# Minibinder edits at the surface of a Pseudomonas antitoxin domain

Target sequence: MGNYQSQLASRLGLHADATDLEIHAYLAAGLPIAQLRRLINDHSLDDEACDVISPGLRLKFLLCSEAISSSGATRPLRLSAEESNRLARIVHVLIVAESLFGCRDKAKRWLLKPMRRFSGSAPIALLSTQIGAGLVEELLVQLADGLVL

Starting binder sequence: DDELDELEELAKEFYNINPSSDPEAFKEAYKEIHRLGIRLVKKFIRIFKEAREEEDEEEREEILERVKEEVEELADIIEEVHERREEYMEEEQQ

Folding the sequences together gives this model.
Amino acid sequence: MGNYQSQLASRLGLHADATDLEIHAYLAAGLPIAQLRRLINDHSLDDEACDVISPGLRLKFLLCSEAISSSGATRPLRLSAEESNRLARIVHVLIVAESLFGCRDKAKRWLLKPMRRFSGSAPIALLSTQIGAGLVEELLVQLADGLVL
Amino acid sequence: DDELDELEELAKEFYNINPSSDPEAFKEAYKEIHRLGIRLVKKFIRIFKEAREEEDEEEREEILERVKEEVEELADIIEEVHERREEYMEEEQQ
Repeated sequence: MGNYQSQLASRLGLHADATDLEIHAYLAAGLPIAQLRRLINDHSLDDEACDVISPGLRLKFLLCSEAISSSGATRPLRLSAEESNRLARIVHVLIVAESLFGCRDKAKRWLLKPMRRFSGSAPIALLSTQIGAGLVEELLVQLADGLVL
Repeated sequence: DDELDELEELAKEFYNINPSSDPEAFKEAYKEIHRLGIRLVKKFIRIFKEAREEEDEEEREEILERVKEEVEELADIIEEVHERREEYMEEEQQ
């Protein structure tokens, strides 16, 4: 059990000791958006990340903002299972990139940077699919192996 | 207020689009609804924040209650639009 699983579980709003099976069940049921408030407040999810997850996600996050939630006007909102899976892939890649670059801001900028190897797409755009996520992870491994140059 | 009425009309138009015969109109209408919805929610957030500075408690509570009703109406519209889109997405996967 590595530090990575604790970070993934925690960022998704689960207990840091959550097992892989518990994380799977949570994603399959759909993540409650209120529990993702830390991701929103830390600016870990920007507009481009939301677009990759789903077109309606930005609105769901805004409806769960503290200003709205403290008014008592909002209903419990939930991601779909597919939206939850896409979010988990983004969080996974962010954790790996943050470890590699040593800085959250650098990891975010890297994730948003268009690249020739991805035909002009930024790494975040590939995270909409499992195969695309595999390509992004492969690049991160290559960067870690050849880091000094 | 006028923007909430506009959103409701867009949602009605969206519900009548047949995604099998005009998938681009369906997709574009969905995006348009969410663009307007985002503008509305940001407006409501601003009003809630400004209302906290209103010293007249009765006036503050009247403002908050009115905007709360609009937020609930907005949330209802968005849930219906989302359910319509999810229906289409499930049919496409089968």

The target is the antitoxin Xre/MbcA/ParS toxin-binding domain-containing protein of Pseudomonas aeruginosa. Helices 2 and 3 of the 94-residue binder cover a hydrophobic patch formed by target Leu59, Leu62, Leu63 and Ile68, bordered by Pro55, Arg58, Ser71, Ala73 and Arg75. All structures and binding effects described here are computed predictions, not measurements. Each step edits the binder and is compared with the working design, the best one so far.

## The leucine patch and its flanks

Step 1. Binding under Ile38Gln is predicted to be impaired. Binder Ile38, on helix 2, lies against target Arg58, Leu59 and Leu62, whereas the glutamine variant has no reliable pose. A polar amide probably suits this leucine surface poorly, and isoleucine stays.

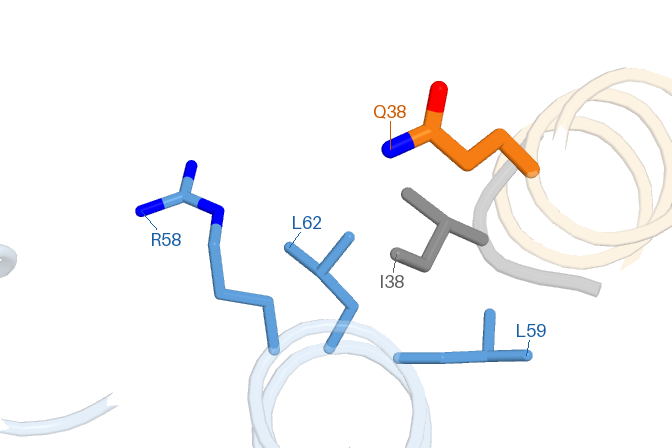
Ile38Gln beside target Arg58, Leu59 and Leu62, with the old side chain gray, the new one orange and target residues blue. These views use one predicted model apiece and draw its polar contacts as dashes; the text goes by what most predictions agree on, which may be fewer bonds.

Step 2. The Ile38Trp variant is expected to bind less strongly than the working design. Again, the model cannot place the binder with confidence. Tryptophan is hydrophobic but much bulkier, which suggests that shape matters here as well as polarity. The edit is dropped.

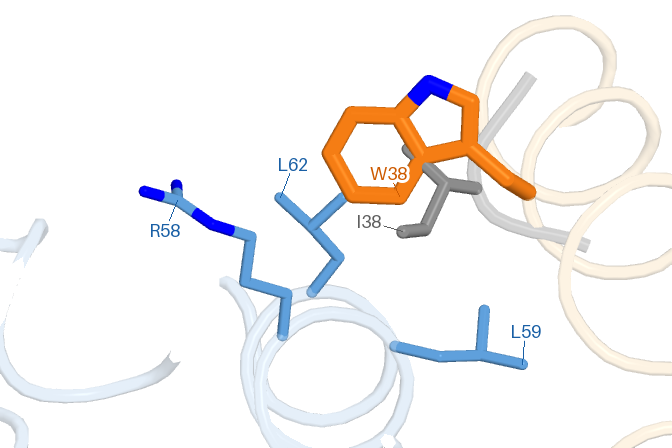
Ile38Trp beside target Arg58, Leu59 and Leu62.

Step 3. For Val41Ala, Lys68Arg and Arg85Trp together, predicted binding improves. On helix 2, Val41 touches target Leu59, Leu62, Leu63 and Ile68, while alanine reaches only Leu62. On helix 3, Arg68 keeps lysine's contact with target Ala73 and trades that with Gly72 for a hydrogen bond to the Ser71 backbone. Arg85 grazes target Pro55, and Trp85 has no stable partner.

Binder Ile45 shifts from target Ala67 to Leu62, while binder Lys49 and Leu74 gain target Ala67 and Leu63, respectively. The helices may settle differently, but no single edit can be credited. All three enter the working design.

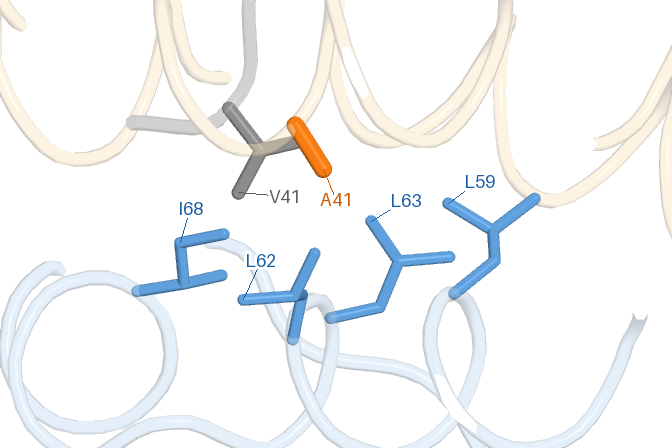
Val41Ala beside target Leu59, Leu62, Leu63 and Ile68.

Step 4. Ile78Val is predicted to be binding-neutral. Both side chains rest on target Leu59 from helix 3, so isoleucine's extra carbon appears dispensable. The working design is unchanged.

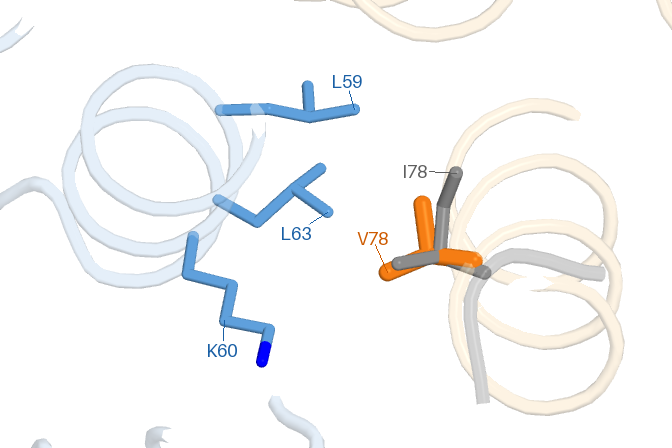
Ile78Val near target Leu59, Lys60 and Leu63.

Step 5. The Ile45Leu, Phe48Ser and Glu79Asp variant is computed to be strongly detrimental to binding. In the working design, Ile45 touches target Leu62 and Ile68, Phe48 covers Ala67, Ile68 and Ser71, and Glu79 forms a salt bridge with Arg75 while touching Leu77. The variant has no dependable pose. Replacing a large ring with a small polar group is a plausible cause, although the edits are not separated. None is kept.

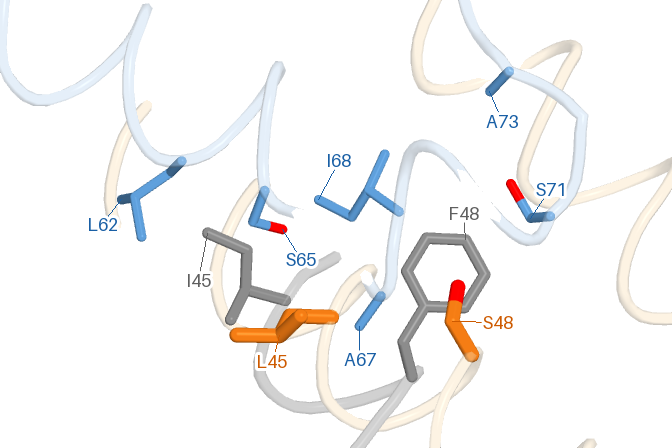
Ile45Leu and Phe48Ser near target Leu62, Ser65, Ala67, Ile68, Ser71 and Ala73.

## The surface around target Leu59 and Leu63

Step 6. Binding under His34Ile and Ala75Met is predicted to be improved. His34, on helix 2, touches target Pro55, Gly56 and Leu59, while isoleucine touches only Gly56 in this model. On helix 3, Met75 retains alanine's contact with target Arg75 and extends to Leu63. Binder Glu86 also comes close to the like-charged target Glu83. Methionine's flexible, nonpolar reach could explain the gain, but its share is not isolated. Both edits are carried forward.

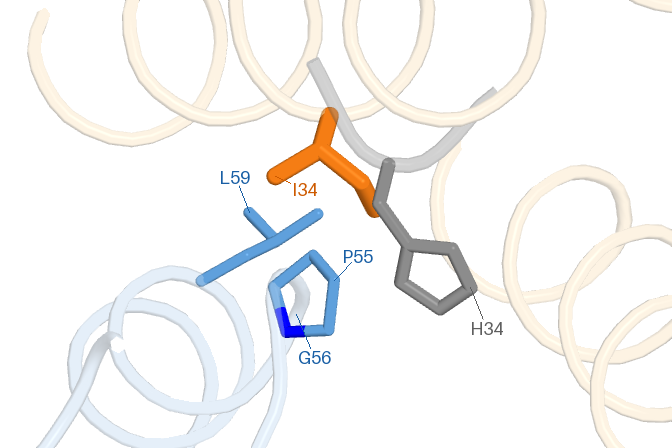
His34Ile beside target Pro55, Gly56 and Leu59.

Step 7. The Ala41Ile and Ile45Leu variant is expected to bind less strongly than the working design. Ile41 expands from target Leu62 alone to Leu59, Leu62, Leu63 and Ile68, while Leu45 loses Leu62 and keeps Ile68. Farther along helix 2, binder Phe48 and Lys49 lose target Ala67, and binder Arg52 loses its hydrogen bond to target Ser70. Added bulk at 41 or altered branching at 45 may displace this end of the helix. The pair is discarded.

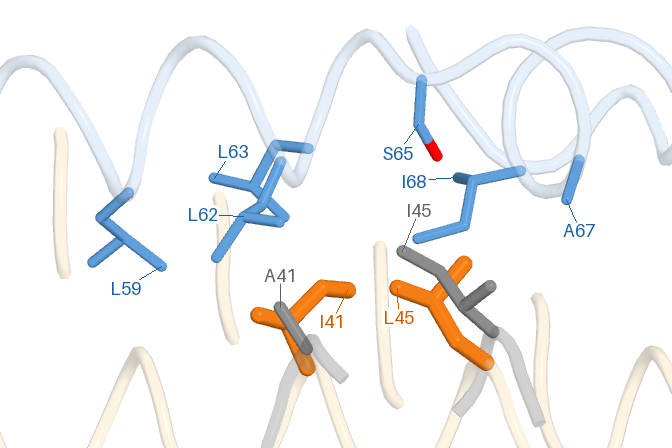
Ala41Ile and Ile45Leu near target Leu59, Leu62, Leu63, Ser65, Ala67 and Ile68.

Step 8. For His82Phe, predicted binding improves greatly. Histidine, on helix 3, hydrogen-bonds to target Lys60, whereas phenylalanine packs against both Lys60 and Leu59. The ring probably extends the hydrophobic interface over the leucine and the lysine's nonpolar stem.

Target Lys60 now forms a salt bridge with binder Glu86, and binder Met75 gains target Leu77. These changes apparently outweigh lost contacts from binder Lys49 to target Ala67 and from binder Glu72 and Glu79 to target Arg75, including the Glu72 salt bridge. Phe82 joins the working design.

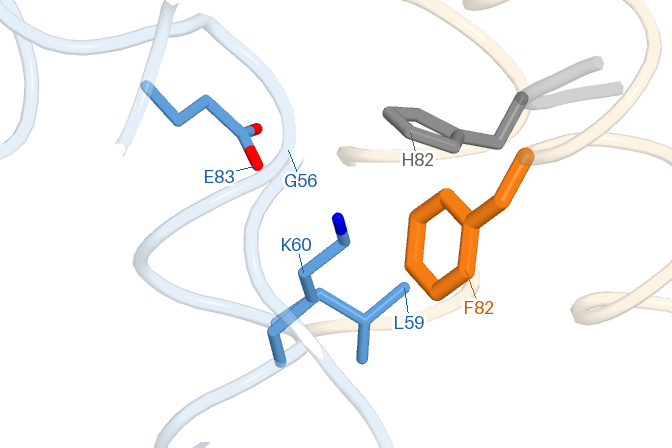
His82Phe near target Gly56, Leu59, Lys60 and Glu83.

## The rim and its surroundings

Step 9. Ala25Arg is predicted to be binding-neutral. Neither side chain at this helix 2 position engages the target, and a lost contact between binder Ile45 and target Leu62 has no evident cost. Alanine stays.

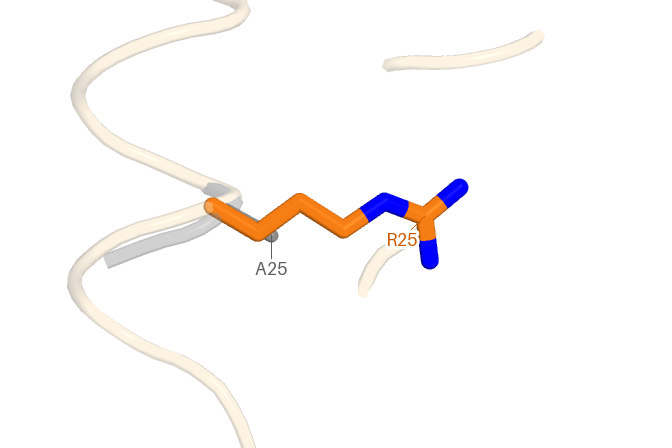
Ala25Arg, with no target residue near enough to be drawn.

Step 10. The Phe48Leu, Glu79Asp and Glu86Ser variant is computed to be detrimental to binding. Leu48 keeps the ring's partners, target Ala67, Ile68 and Ser71, and Asp79 keeps the salt bridge with target Arg75. Ser86 escapes the like charge of target Glu83, but loses the Lys60 salt bridge and only brushes Ser80. Binder Met75 also loses target Thr74 and Leu77. The missing charge pair or reduced packing could be responsible, and all three edits are dropped.

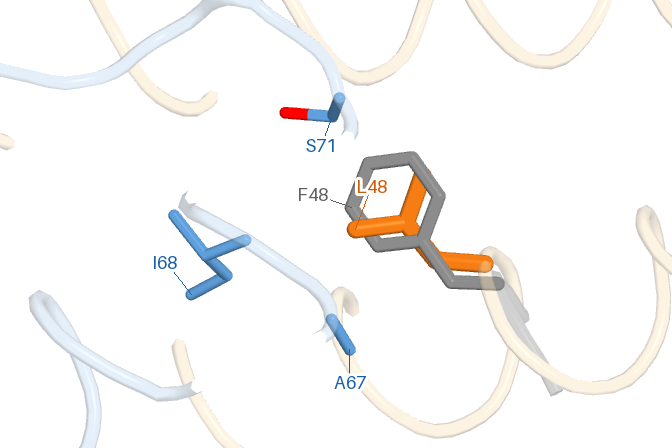
Phe48Leu beside target Ala67, Ile68 and Ser71.

Step 11. Binding under Arg68Lys is predicted to be preserved. Lysine still touches target Ala73 but lacks the hydrogen bond to the Ser71 backbone, so that bond seems to contribute little in this design. Arginine is retained.

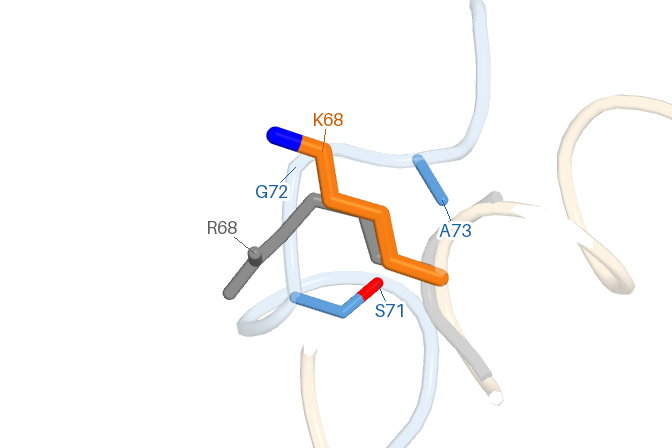
Arg68Lys near target Ser71, Gly72 and Ala73.

Step 12. The Lys31Arg variant is expected to bind about as strongly as the working design. Lysine touches target Pro55 from helix 2, while arginine makes no lasting contact. This edge contact appears minor, and the edit is not adopted.

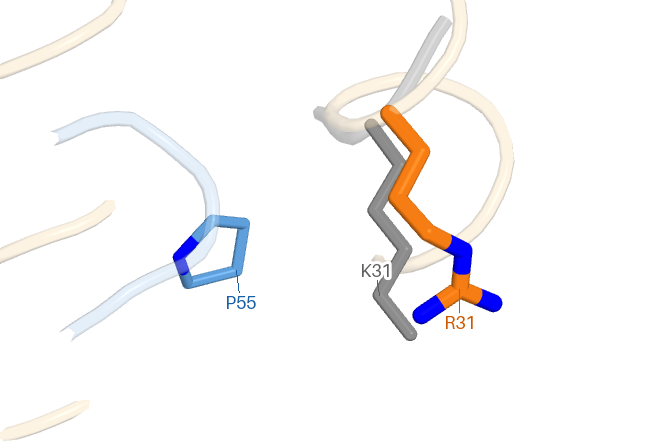
Lys31Arg near target Pro55.

Step 13. For Lys42Glu with Phe48Trp, predicted binding holds steady. Glu42, on helix 2, keeps lysine's contact with target Leu62 and adds a salt bridge to Arg58. Trp48 keeps target Ala67 but exchanges Ile68 and Ser71 for a hydrogen bond to Ser70. Binder Ile45 loses target Leu62, and binder Arg68 and Glu72 lose target Ala73. The new polar bonds may merely offset lost packing. Neither edit is kept.

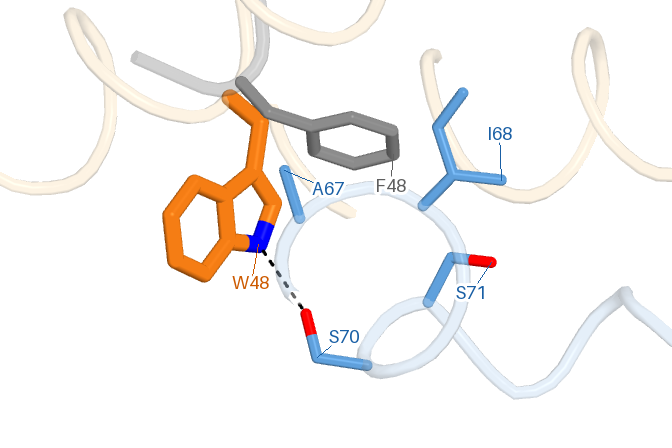
Phe48Trp near target Ala67, Ile68, Ser70 and Ser71.

Step 14. Phe48Trp with Glu91Lys is predicted to be binding-neutral. Tryptophan makes the same exchange, and position 91 on helix 3 has no steady partner with either charge. Binder Ile38, Ile45 and Glu72 lose target Arg58, Leu62 and Ala73, respectively. Tryptophan thus seems tolerated without Glu42, implying that the previous step's salt bridge adds little. The working design stands.

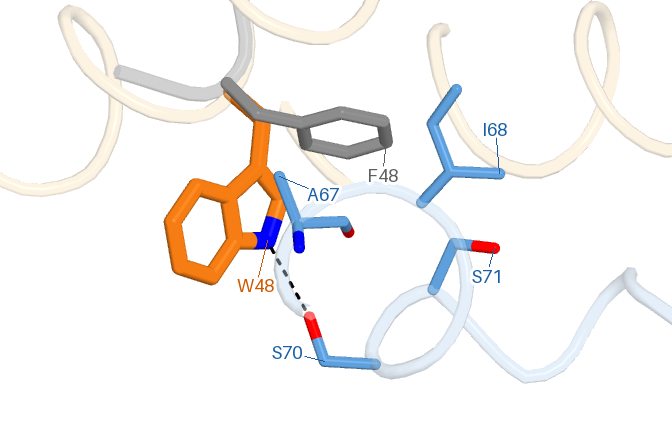
Phe48Trp, from the variant with Glu91Lys, near target Ala67, Ile68, Ser70 and Ser71.

Step 15. The Glu72Tyr variant is computed to be inconsequential for binding. Both side chains touch target Ala73 from helix 3, and the ring finds no further partner along this loop. Glutamate stays.

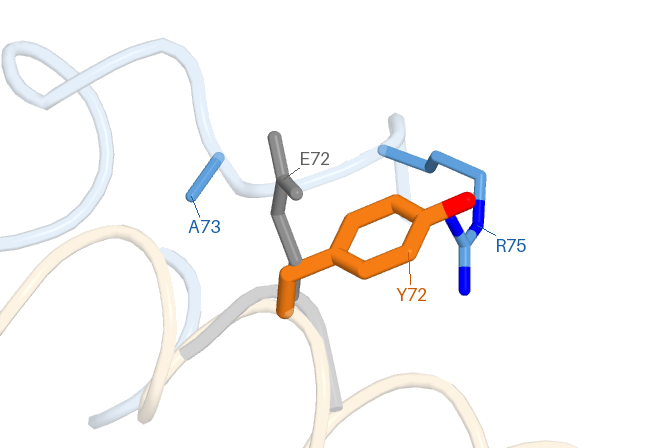
Glu72Tyr near target Ala73 and Arg75.

Step 16. Binding under Ala41Val and Arg68Val is predicted to be preserved. Val41 regains target Leu59, Leu63 and Ile68 alongside Leu62. Val68 loses the backbone hydrogen bond and only skims target Ser71 and Ala73. Binder Ile38, Ile45 and Leu74 lose target Arg58, Leu62 and Leu63, respectively. As with isoleucine, a larger residue at 41 accompanies lost contacts nearby, so packing may simply be redistributed. Neither edit is adopted.

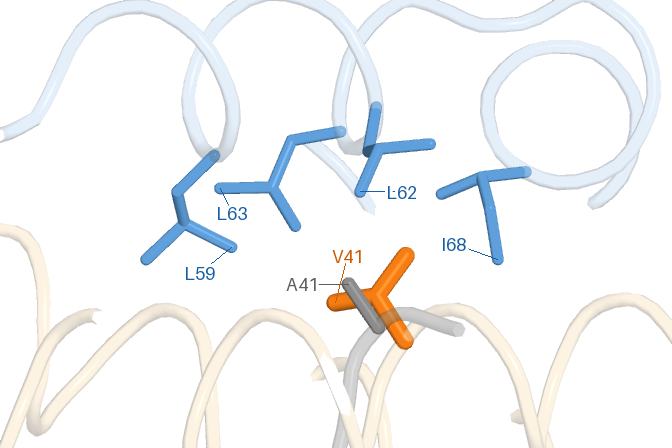
Ala41Val beside target Leu59, Leu62, Leu63 and Ile68.

Step 17. The Ser21Lys, Glu61Lys and Ile63Thr variant is expected to bind about as strongly as the working design. Binder position 21 lies in a loop, and 61 and 63 lie on helix 3. None engages the target before or after editing, consistent with the outcome. The edits are left out.

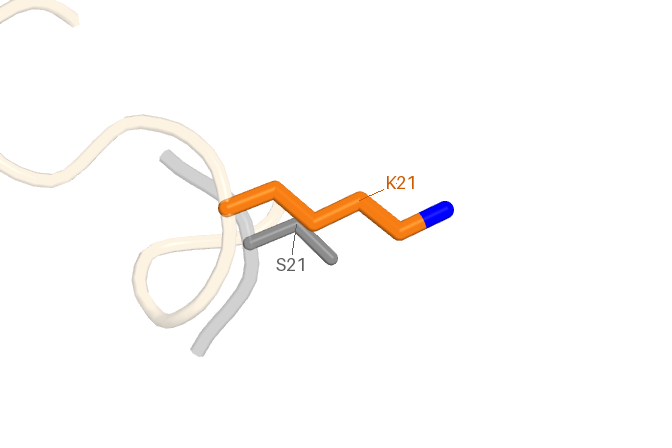
Ser21Lys, with no target residue near enough to be drawn.

## What the target wants from a binder

The best design is that of step 8, carrying His34Ile, Val41Ala, Lys68Arg, Ala75Met, His82Phe and Arg85Trp. Its interface is modelled with confidence, and it is predicted to bind far better than the starting design.

Final binder sequence: DDELDELEELAKEFYNINPSSDPEAFKEAYKEIIRLGIRLAKKFIRIFKEAREEEDEEEREEILERVREEVEELMDIIEEVFERWEEYMEEEQQ

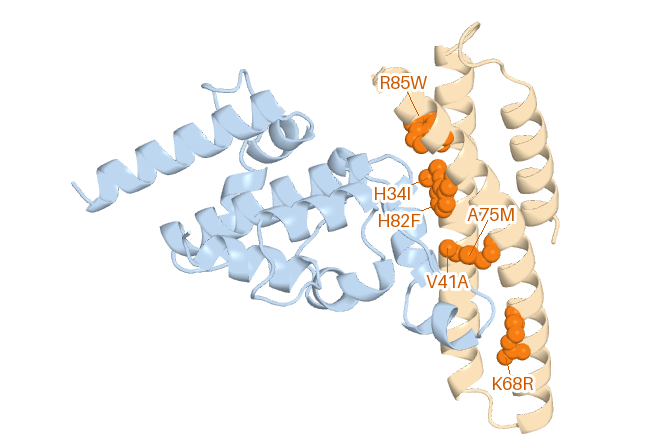
The final complex, with the target pale blue, the binder pale orange and side chains that differ from the start as orange spheres.

The predictions favor well-fitted nonpolar cover over target Leu59, Leu62, Leu63 and Ile68. On binder helix 2, this means isoleucine at 38 and 45, a small residue such as alanine or valine at 41, and phenylalanine or tryptophan at 48. On helix 3, it means Leu74, isoleucine or valine at 78, and Phe82, the clearest single gain. Ile34 and Met75 are supported as a pair. At the border, the favored design pairs binder Asp76 and Glu79 with target Arg75, and binder Glu86 with target Lys60, although these salt bridges are not tested alone.

The predictions argue against glutamine or tryptophan at binder position 38. Ile41, Leu45, Ser48, Leu48, Asp79 and Ser86 warrant caution, though each appears only in combinations predicted to weaken binding. The substitutions tried at binder rim positions 31, 42, 68 and 72, or away from the interface, bring no predicted gain to the final design.